The target is tubulin-specific chaperone A from Endocarpon pusillum, or possibly one domain of it: MEDLQELYATAKDEFEMAAEETEKKTVYAPEDREAAREALKLLKDTYEKSLKLSSPQIAEEIRGRVSQRIRELDNANTALEESAMEG

The starting binder is an antibody Fv: VH: QVQLVQSGGGVVQPRRSLRLSCAASGFTLNSYYMHWVRQAPGKGLEWVAVIGRSRGNTYYADSVKGRFTVSRDNSKNTLYLQMNSLRAEDTSVYYCARLLLAAQFRLGGGKDGNTWGQGTLVTVSS VL: QPVLTQPPSASGSPGQRVTISCSGSSSNIGRGDVNWYQQLPGTAPKLLIYSNNKRQSGVPDRFSGSKSGTSASLAISGLQSEDEAVYYCAAQDTNPSQPFVFGGGTKLTVL

Computed backbone of the complex, before any changes:
């Protein structure tokens, strides 16, 4: 559970950095968006692994605490990538 | 303890080459944007180059583009600046630096977020 | 020619307040944050102010920064002799040939 919390914090920080750099049109924006995608992938892979390796009771606790936040971050990353293609 | 230690400077004739080294400790070099900045004697700071994080995209000032190459060796946690076709106007103290600005402070680094090496003098003289 | 414009010099007496201006454009200060660096003679620069107005750890509160539009300002109140240094503003820029830009530097003299 704490590993997922740290991975989420990292993925959120990477996303927010990429979003700001994309809005500001800096040279860092493409690489920062890739880093945000990679952090999100690690979070999602770790989340799925944790569900599979946990008891049903623990897996339901993990799903209840984390799934919506991951989904929201995933949607935000997709929107950011789409906005970068338009600009 | 975050630290950047530089080496490789010296006196060199025009049109020759030099490679500067910048060894990092206390952080993983390819987790941050790393810069080269130079300062001619008695003059201000001039940005030279940047290398990206794990992907390593590079950007150069027009004054050095095509002549200078920034690179790194992640196994040695060391940043390099290869300077070819040196000119008298390249005479400067060269700094490597971890320069965080704006959103980049989210990468961490706290009180050591902006760290400069000690500087290496390069003199290009006939 | 530096991308960001600073006065080449500034001066003040101990205890006074001095300000150092930094003028940029919509491609740098106008869309991003400003850092300020202090360079003492014979040393590497060090970060003084980041994110326009935040002090780096260990920097006295008599140093302050501000930003408005495409310009930024560093203010030093209660001026002390050890404040004698060169001060540089810096910002990101959208120009890929200069994605990090400095001002020309302001040499502060304490009289």
């Amino acid at each position: 559970m704490e590993d997922l919390q740290e991975l989420y914090a990292t993925a959120k920080d990477e996303f927010e950095m990429a979003a700001e750099e994309t809005e500001k049109k800096t040279v860092y924006a493409p690489e920062d968006r890739e880093a945000a995608r990679e952090a999100l992938k690690l979070l999602k892979d770790t989340y799925e692994k944790s569900l599979k390796l946990s008891s049903p009771q623990i897996a339901e606790e993990i799903r209840g605490r984390v799934s919506q936040r991951i989904r929201e971050l995933d949607n935000a990353n997709t929107a950011l990538e789409e906005s970068a293609m338009e600009g | 303890q975050v630290q950047l230690v530089q080496s490789g400077g010296g006196v060199v004739q025009p049109r020759r080459s030099l490679r500067l080294s910048c060894a990092a400790s206390g952080f993983t070099l390819n987790s941050y944007y790393m810069h080269w900045v130079r300062q001619a004697p008695g003059k201000g700071l001039e940005w030279v180059a940047v290398i990206g994080r794990s992907r390593g995209n590079t950007y150069y000032a027009d004054s050095v583009k095509g002549r200078f190459t920034v690179s790194r060796d992640n196994s040695k946690n060391t940043l390099y600046l290869q300077m070819n076709s040196l000119r008298a106007e390249d005479t400067s103290v060269y700094y490597c630096a971890r320069l965080l600005l704006a959103a980049q402070f989210r990468l961490g680094g706290g009180k050591d977020g902006n760290t400069w090496g000690q500087g290496t003098l390069v003199t290009v003289s006939s | 020619q530096p991308v960001l414009t600073q006065p080449p010099s500034a001066s003040g007496s101990p205890g006074q307040r001095v300000t150092i201006s930094c003028s940029g454009s919509s491609s740098n200060i106008g869309r991003g944050d400003v850092n300020w660096y202090q360079q003492l003679p014979g040393t590497a620069p060090k970060l003084l102010i980041y994110s326009n107005n935040k002090r780096q750890s260990g920097v006295p509160d008599r140093f302050s920064g501000s930003k408005s539009g495409t310009s930024a300002s560093l203010a030093i109140s209660g001026l002390q002799s050890e404040d004698e240094a060169v001060y540089y503003c810096a910002a990101q820029d959208t120009n890929p040939s200069q994605p990090f830009v400095f001002g020309g530097g302001t040499k502060l003299t304490v009289l």

The site is an acidic patch, with target residues D13 to K24 on one helix, K25 to V27 in a loop, and Y28 to E38 on the next helix. Binder residues are marked HC (heavy chain) or LC (light chain) and numbered sequentially along each chain; unmarked residues belong to the target. Each variant is compared with the parent sequence, the best design so far. Every structure and binding effect here is computed, not measured.

Is HC R55H worth prioritizing? This CDR-H2 arginine forms a salt bridge with E34 and a backbone hydrogen bond to E31. Yes, predicted binding rises, and the variant becomes the parent sequence. Histidine keeps the backbone bond and hydrogen-bonds to E34 and E38, while CDR-H3 contacts also shift. The gain may owe as much to removing the long arginine as to adding histidine.

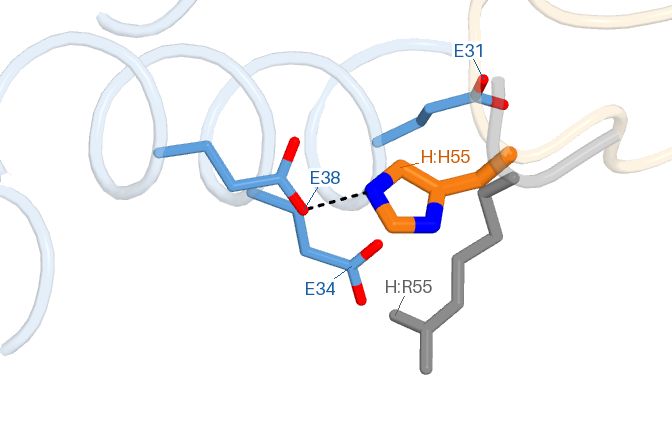
HC R55H beside target E31, E34 and E38, with the old side chain gray, the new one orange and the target blue. Dashes in these pictures mark polar contacts in a single prediction; the text follows the consensus of the predictions, so the two can differ.

Would HC G52K/H55I with LC G32Y/P99W impair recognition? The glycines only graze E31 and K24, respectively, HC H55 bonds to the second helix, and LC P99 rests on V27. Yes, recognition is predicted to suffer. HC K52 gains salt bridges to E31 and D32, but the pose shifts and HC Y33 loses its hydrogen bonds to Y28 and D32. The added bulk may push the binder out of place.

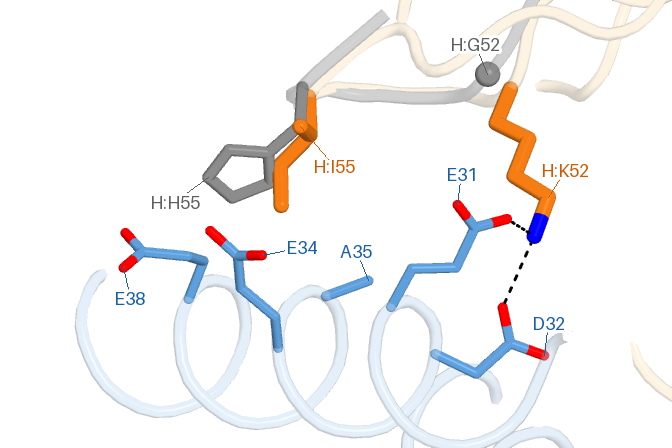
HC H55I and G52K near target E31, D32, E34, A35 and E38, with the old binder laid onto the new pose.

Is HC G56L/L101I/L107F with LC P99K likely to make the binder stickier? HC G56 bonds to E31 through the backbone, HC L101 lies against E21 and Y28, HC L107 meets D13, and LC P99 meets V27. No, it is predicted to be far less sticky. The complex cannot be modelled reliably, so contacts cannot point to a culprit.

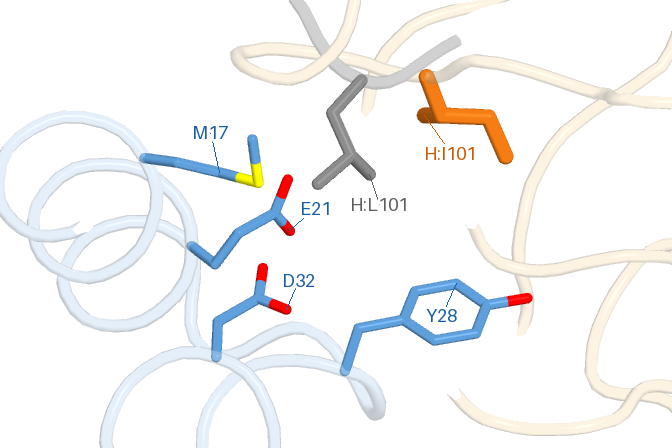
HC L101I with target M17, E21, Y28 and D32.

Does HC Q104E bind worse than the parent sequence? This CDR-H3 glutamine leans on M17. Yes, it is predicted to be much worse. Glutamate hardly reaches M17, and HC Y33 loses its bond to the Y28 backbone. In this parent sequence, extra negative charge may be hard to accommodate near so many target acids.

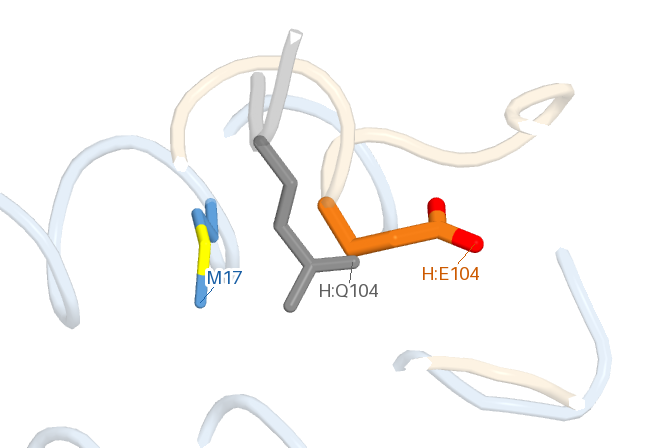
HC Q104E beside target M17.

Does binding drop with HC R53N/H55L/A102P and LC D33Q? HC R53 forms salt bridges with E14 and D32, HC H55 bonds to E34 and E38, HC A102 brushes E20 and K24, and LC D33 sits near the like-charged E20. Yes, predicted binding drops sharply, and no trustworthy pose emerges. Losing the arginine's charge pairing could contribute, as could proline constraining CDR-H3, but the effects cannot be separated.

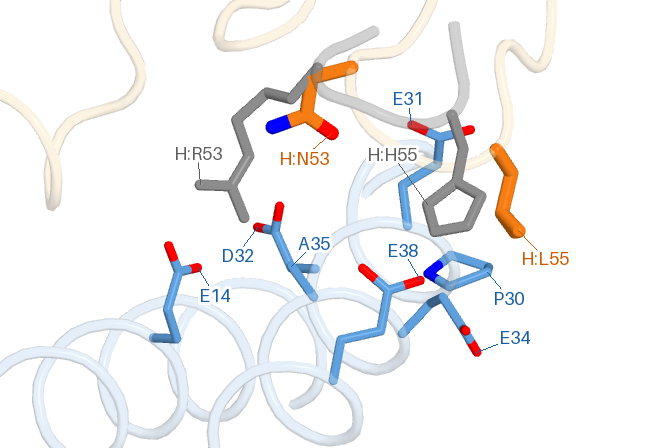
HC H55L and R53N near target E14, E31, D32, E34 and E38.

How does HC Y33H with LC R31S/G32A/Q92E compare with the parent sequence? HC Y33 hydrogen-bonds to D32 and the Y28 backbone, LC R31 and LC G32 lie by K24, and LC Q92 hydrogen-bonds to E21. It is predicted to underperform. LC E92 pairs with K24, but HC H33 misses the Y28 backbone, and HC R53 and HC H55 lose their backbone bonds to E31. A looser heavy-chain grip is a plausible cause.

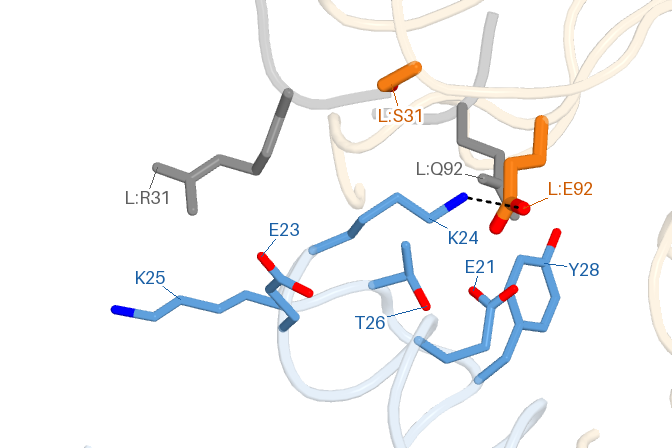
LC Q92E and R31S near target E21, K24, K25, T26 and Y28.

Should HC G56S go on the list to make? The glycine's contact is a backbone hydrogen bond to E31. No, predicted binding falls steeply. Serine makes no lasting contact, and neighboring HC H55 also lets go of E31. Glycine can adopt backbone angles that other residues resist, and this turn probably needs them, which would also fit the earlier result with leucine here.

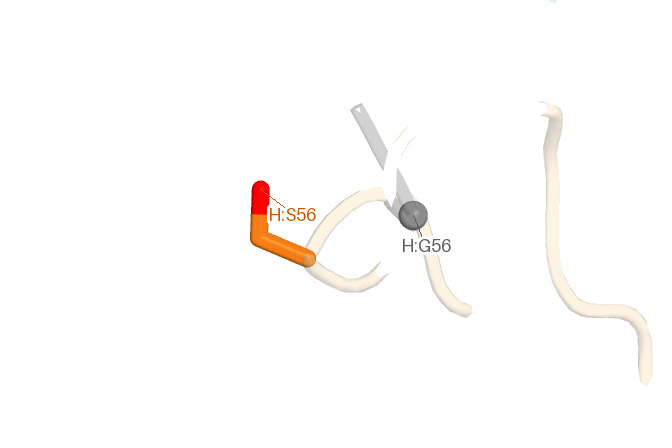
HC G56S, with the old binder laid onto the new pose and no target residue close enough to draw.

Is it true that HC G52N/L101N/L107Y with LC P96L would weaken recognition? HC L101 contacts E21 and Y28, HC L107 contacts D13, and HC G52 and LC P96 skim E31 and V27, respectively. True, according to the prediction. The new asparagines hydrogen-bond to E31 and E21, but both HC N101 and LC Q92 lose touch with Y28. The added polar bonds may not repay the lost packing around that ring.

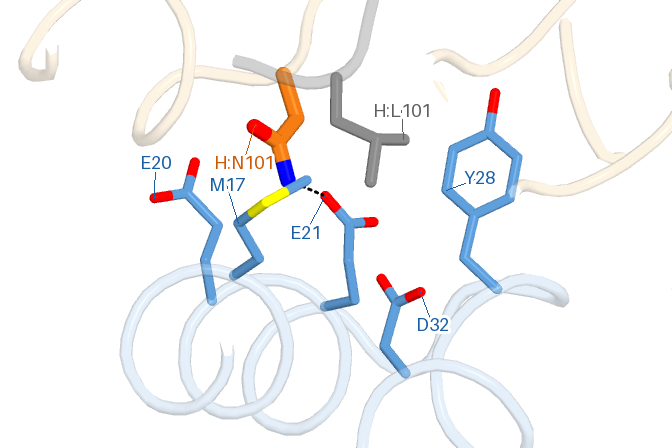
HC L101N with target M17, E20, E21, Y28 and D32.

Would LC F100H make the binder stickier? This CDR-L3 phenylalanine has only a glancing contact with Y28. Yes, it is predicted to be stickier, and it becomes the parent sequence. Histidine has no consistent target contact, although LC Q92 gains a hydrogen bond to K24. The benefit is probably indirect, perhaps through the way the loop settles.

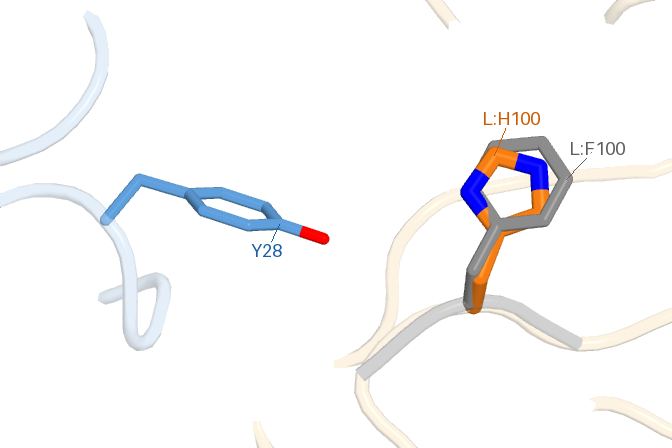
LC F100H beside target Y28.

Is LC Q92E on its own worse than the parent sequence? The glutamine hydrogen-bonds to E21 and K24 and lies against T26 and Y28. No, their predicted binding is comparable, so the parent sequence stays. Glutamate keeps the packing and forms a salt bridge with K24, but puts negative charge near E21. Attraction and repulsion may roughly cancel.

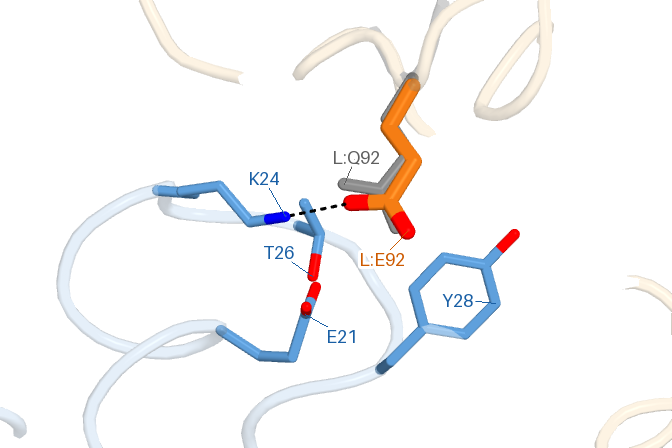
LC Q92E with target E21, K24, T26 and Y28.

Does binding fall with HC R53Y? The arginine pairs with both E14 and D32 and makes a backbone bond to E31. Yes, it falls in the prediction. Tyrosine keeps the backbone bond, hydrogen-bonds to E14 and touches A35, but the salt bridges are gone. A neutral ring seems a poor replacement for a positive charge spanning acids on both helices.

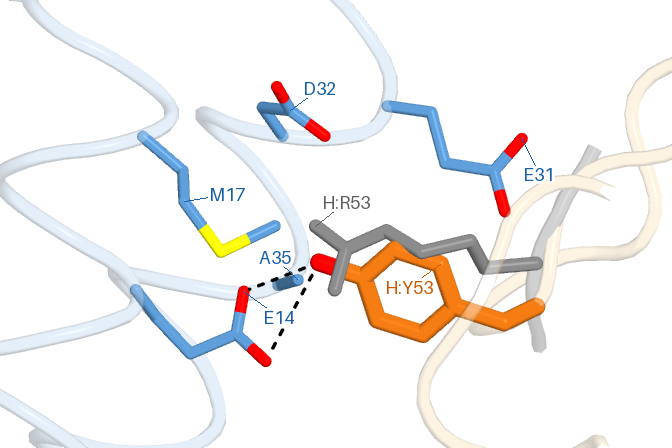
HC R53Y with target E14, M17, E31, D32 and A35.

How does HC Q104E/F105L/L107R with LC Q92E measure up? HC Q104 rests on M17, HC F105 has no regular target contact, HC L107 touches D13, and LC Q92 bonds to E21 and K24. It is predicted to outperform the parent sequence and takes its place, with all four substitutions carried forward.

HC R107 forms a salt bridge with D13 and hydrogen-bonds to its backbone, HC E104 stays against M17, and LC E92 pairs with K24. Singly, HC Q104E is strongly unfavorable in an earlier parent sequence and LC Q92E is neutral, so context matters. The new arginine may offset the added negative charge, though no variant isolates it or HC F105L.

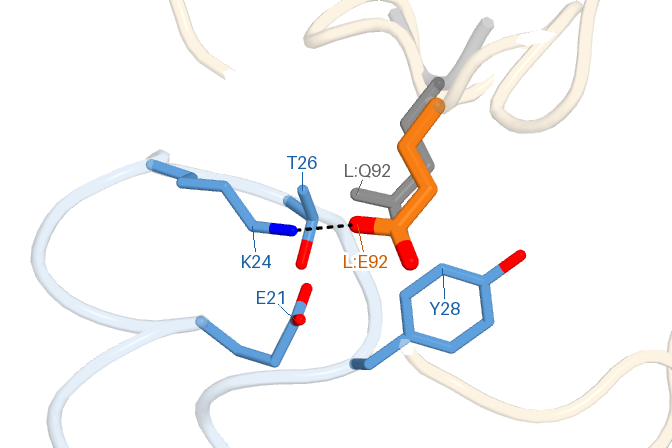
LC Q92E beside target E21, K24, T26 and Y28.

Does HC L101W with LC R31D/E92S/T94Q deserve priority? HC L101 now nestles against M17, E21 and Y28, LC E92 pairs with K24, and LC R31 and LC T94 sit by K25. No, predicted binding falls a long way. LC D31 gains a salt bridge to K25, but the tryptophan makes little target contact and LC S92 gives up K24 and Y28. Poorer packing at the center of the site may outweigh the new charge pair.

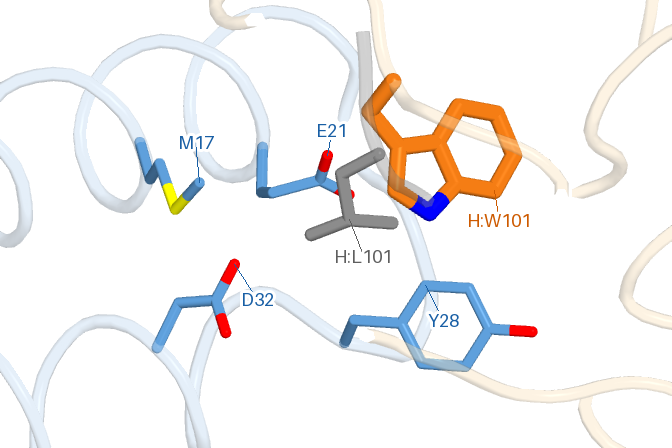
HC L101W with target M17, E21, Y28 and D32.

Would HC L101Y alone impair recognition? Again, the residue replaced is the leucine against M17, E21 and Y28. Yes, the predicted loss is large. Tyrosine keeps those neighbors and adds a hydrogen bond to D32, yet HC E104 leaves M17, HC R107 loses the D13 backbone, and LC T94 leaves K25. Leucine's particular size and shape probably let the surrounding loops seat properly.

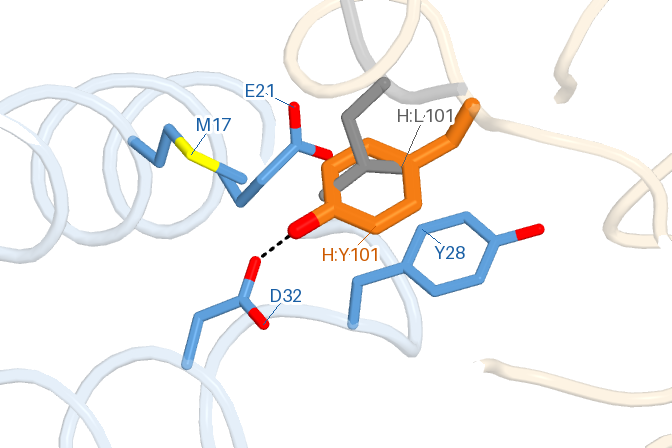
HC L101Y with target M17, E21, Y28 and D32.

Is HC R53K/N57H/L101Y/A103Q likely to be stickier? HC R53 spans E14 and D32, HC N57 hydrogen-bonds to E31, and HC L101 and HC A103 both touch M17. No, it is expected to be far less sticky. HC Q103 adds hydrogen bonds to E21 and the M17 backbone, but HC K53 pairs only with D32. The tyrosine, already unfavorable by itself, could account for much of the loss.

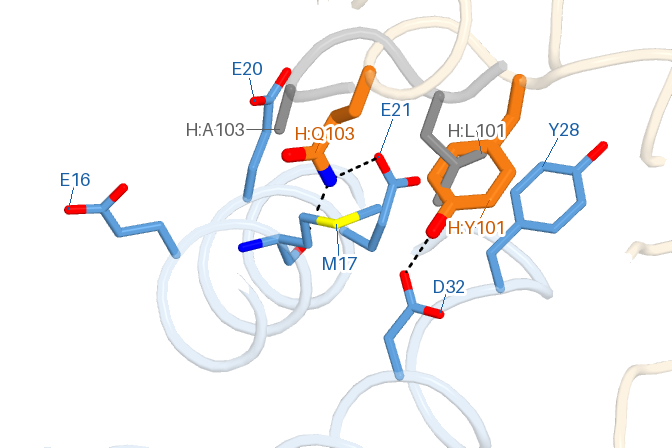
HC L101Y and A103Q near target E16, M17, E20, E21, Y28 and D32.

Is HC H55G a worse binder than the parent sequence? The histidine hydrogen-bonds to E34 and E38 and makes a backbone bond to E31. No, the two are predicted to be comparable, and histidine stays. Glycine retains only the backbone bond, which suggests that the side-chain contacts here add little overall.

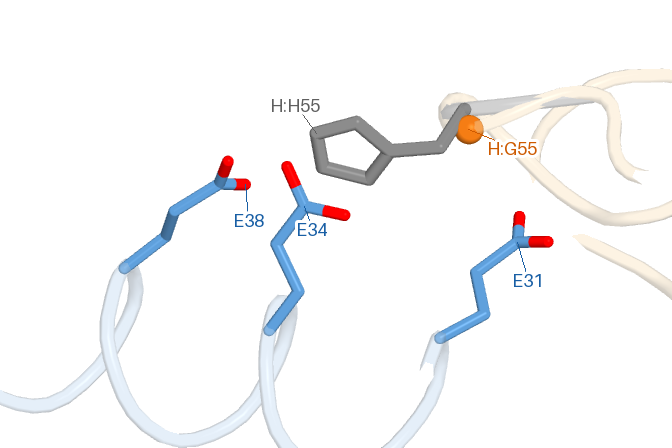
HC H55G with target E31, E34 and E38.

Does LC E92D lower binding? The glutamate pairs with K24, touches Y28 and lies near E21. No, predicted binding holds steady, and glutamate is retained. The shorter aspartate loses Y28 but keeps both the salt bridge and the like-charged neighbor, so this position appears tolerant of either length.

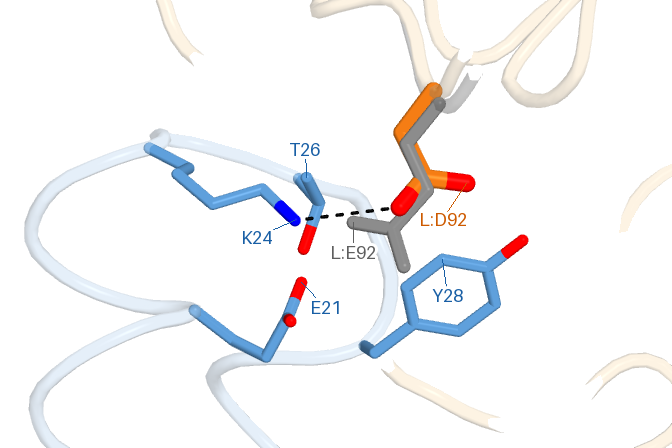
LC E92D with target E21, K24, T26 and Y28.

The best design overall carries HC R55H/Q104E/F105L/L107R and LC Q92E/F100H. It is predicted to bind far better than the starting Fv, with a confidently modelled interface.

Its sequence is: VH: QVQLVQSGGGVVQPRRSLRLSCAASGFTLNSYYMHWVRQAPGKGLEWVAVIGRSHGNTYYADSVKGRFTVSRDNSKNTLYLQMNSLRAEDTSVYYCARLLLAAELRRGGGKDGNTWGQGTLVTVSS VL: QPVLTQPPSASGSPGQRVTISCSGSSSNIGRGDVNWYQQLPGTAPKLLIYSNNKRQSGVPDRFSGSKSGTSASLAISGLQSEDEAVYYCAAEDTNPSQPHVFGGGTKLTVL

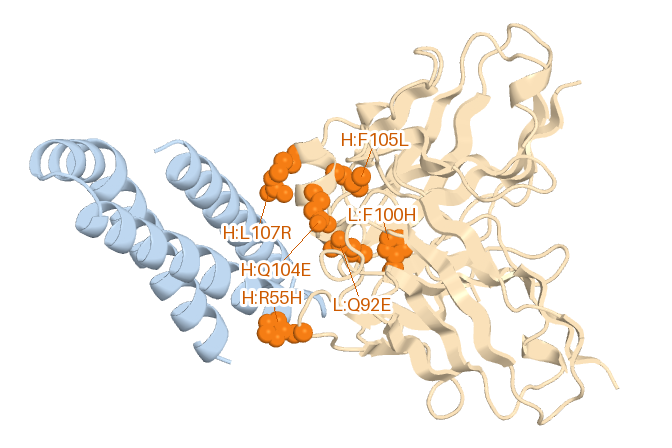
The final complex, with the target pale blue, the binder pale orange and side chains that differ from the start shown as orange spheres.

For this target, the predictions favor positive charge directed at the helical acids, around a closely fitted center. Arginine at HC 53 spans E14 and D32, while HC R106 and HC R107 meet E20 and D13, although their individual contributions are untested. In the center, leucine is preferred at HC 101 against M17, E21 and Y28, with HC Y33 bonding to Y28 and D32. The CDR-H2 backbone holds E31, and glycine is favored at HC 56.

There is more freedom at HC 55, where histidine or glycine serves, and at LC 92, where glutamine or an acid can face K24. Histidine is preferred over phenylalanine at LC 100, apparently for indirect reasons. The predictions argue against aromatic bulk at HC 101, a side chain at HC 56, loss of the charge at HC 53, and an acid at HC 104 without accompanying changes. They also caution against choosing a substitution just for an extra hydrogen bond or salt bridge, since several variants gain one while weakening the modelled fit around it.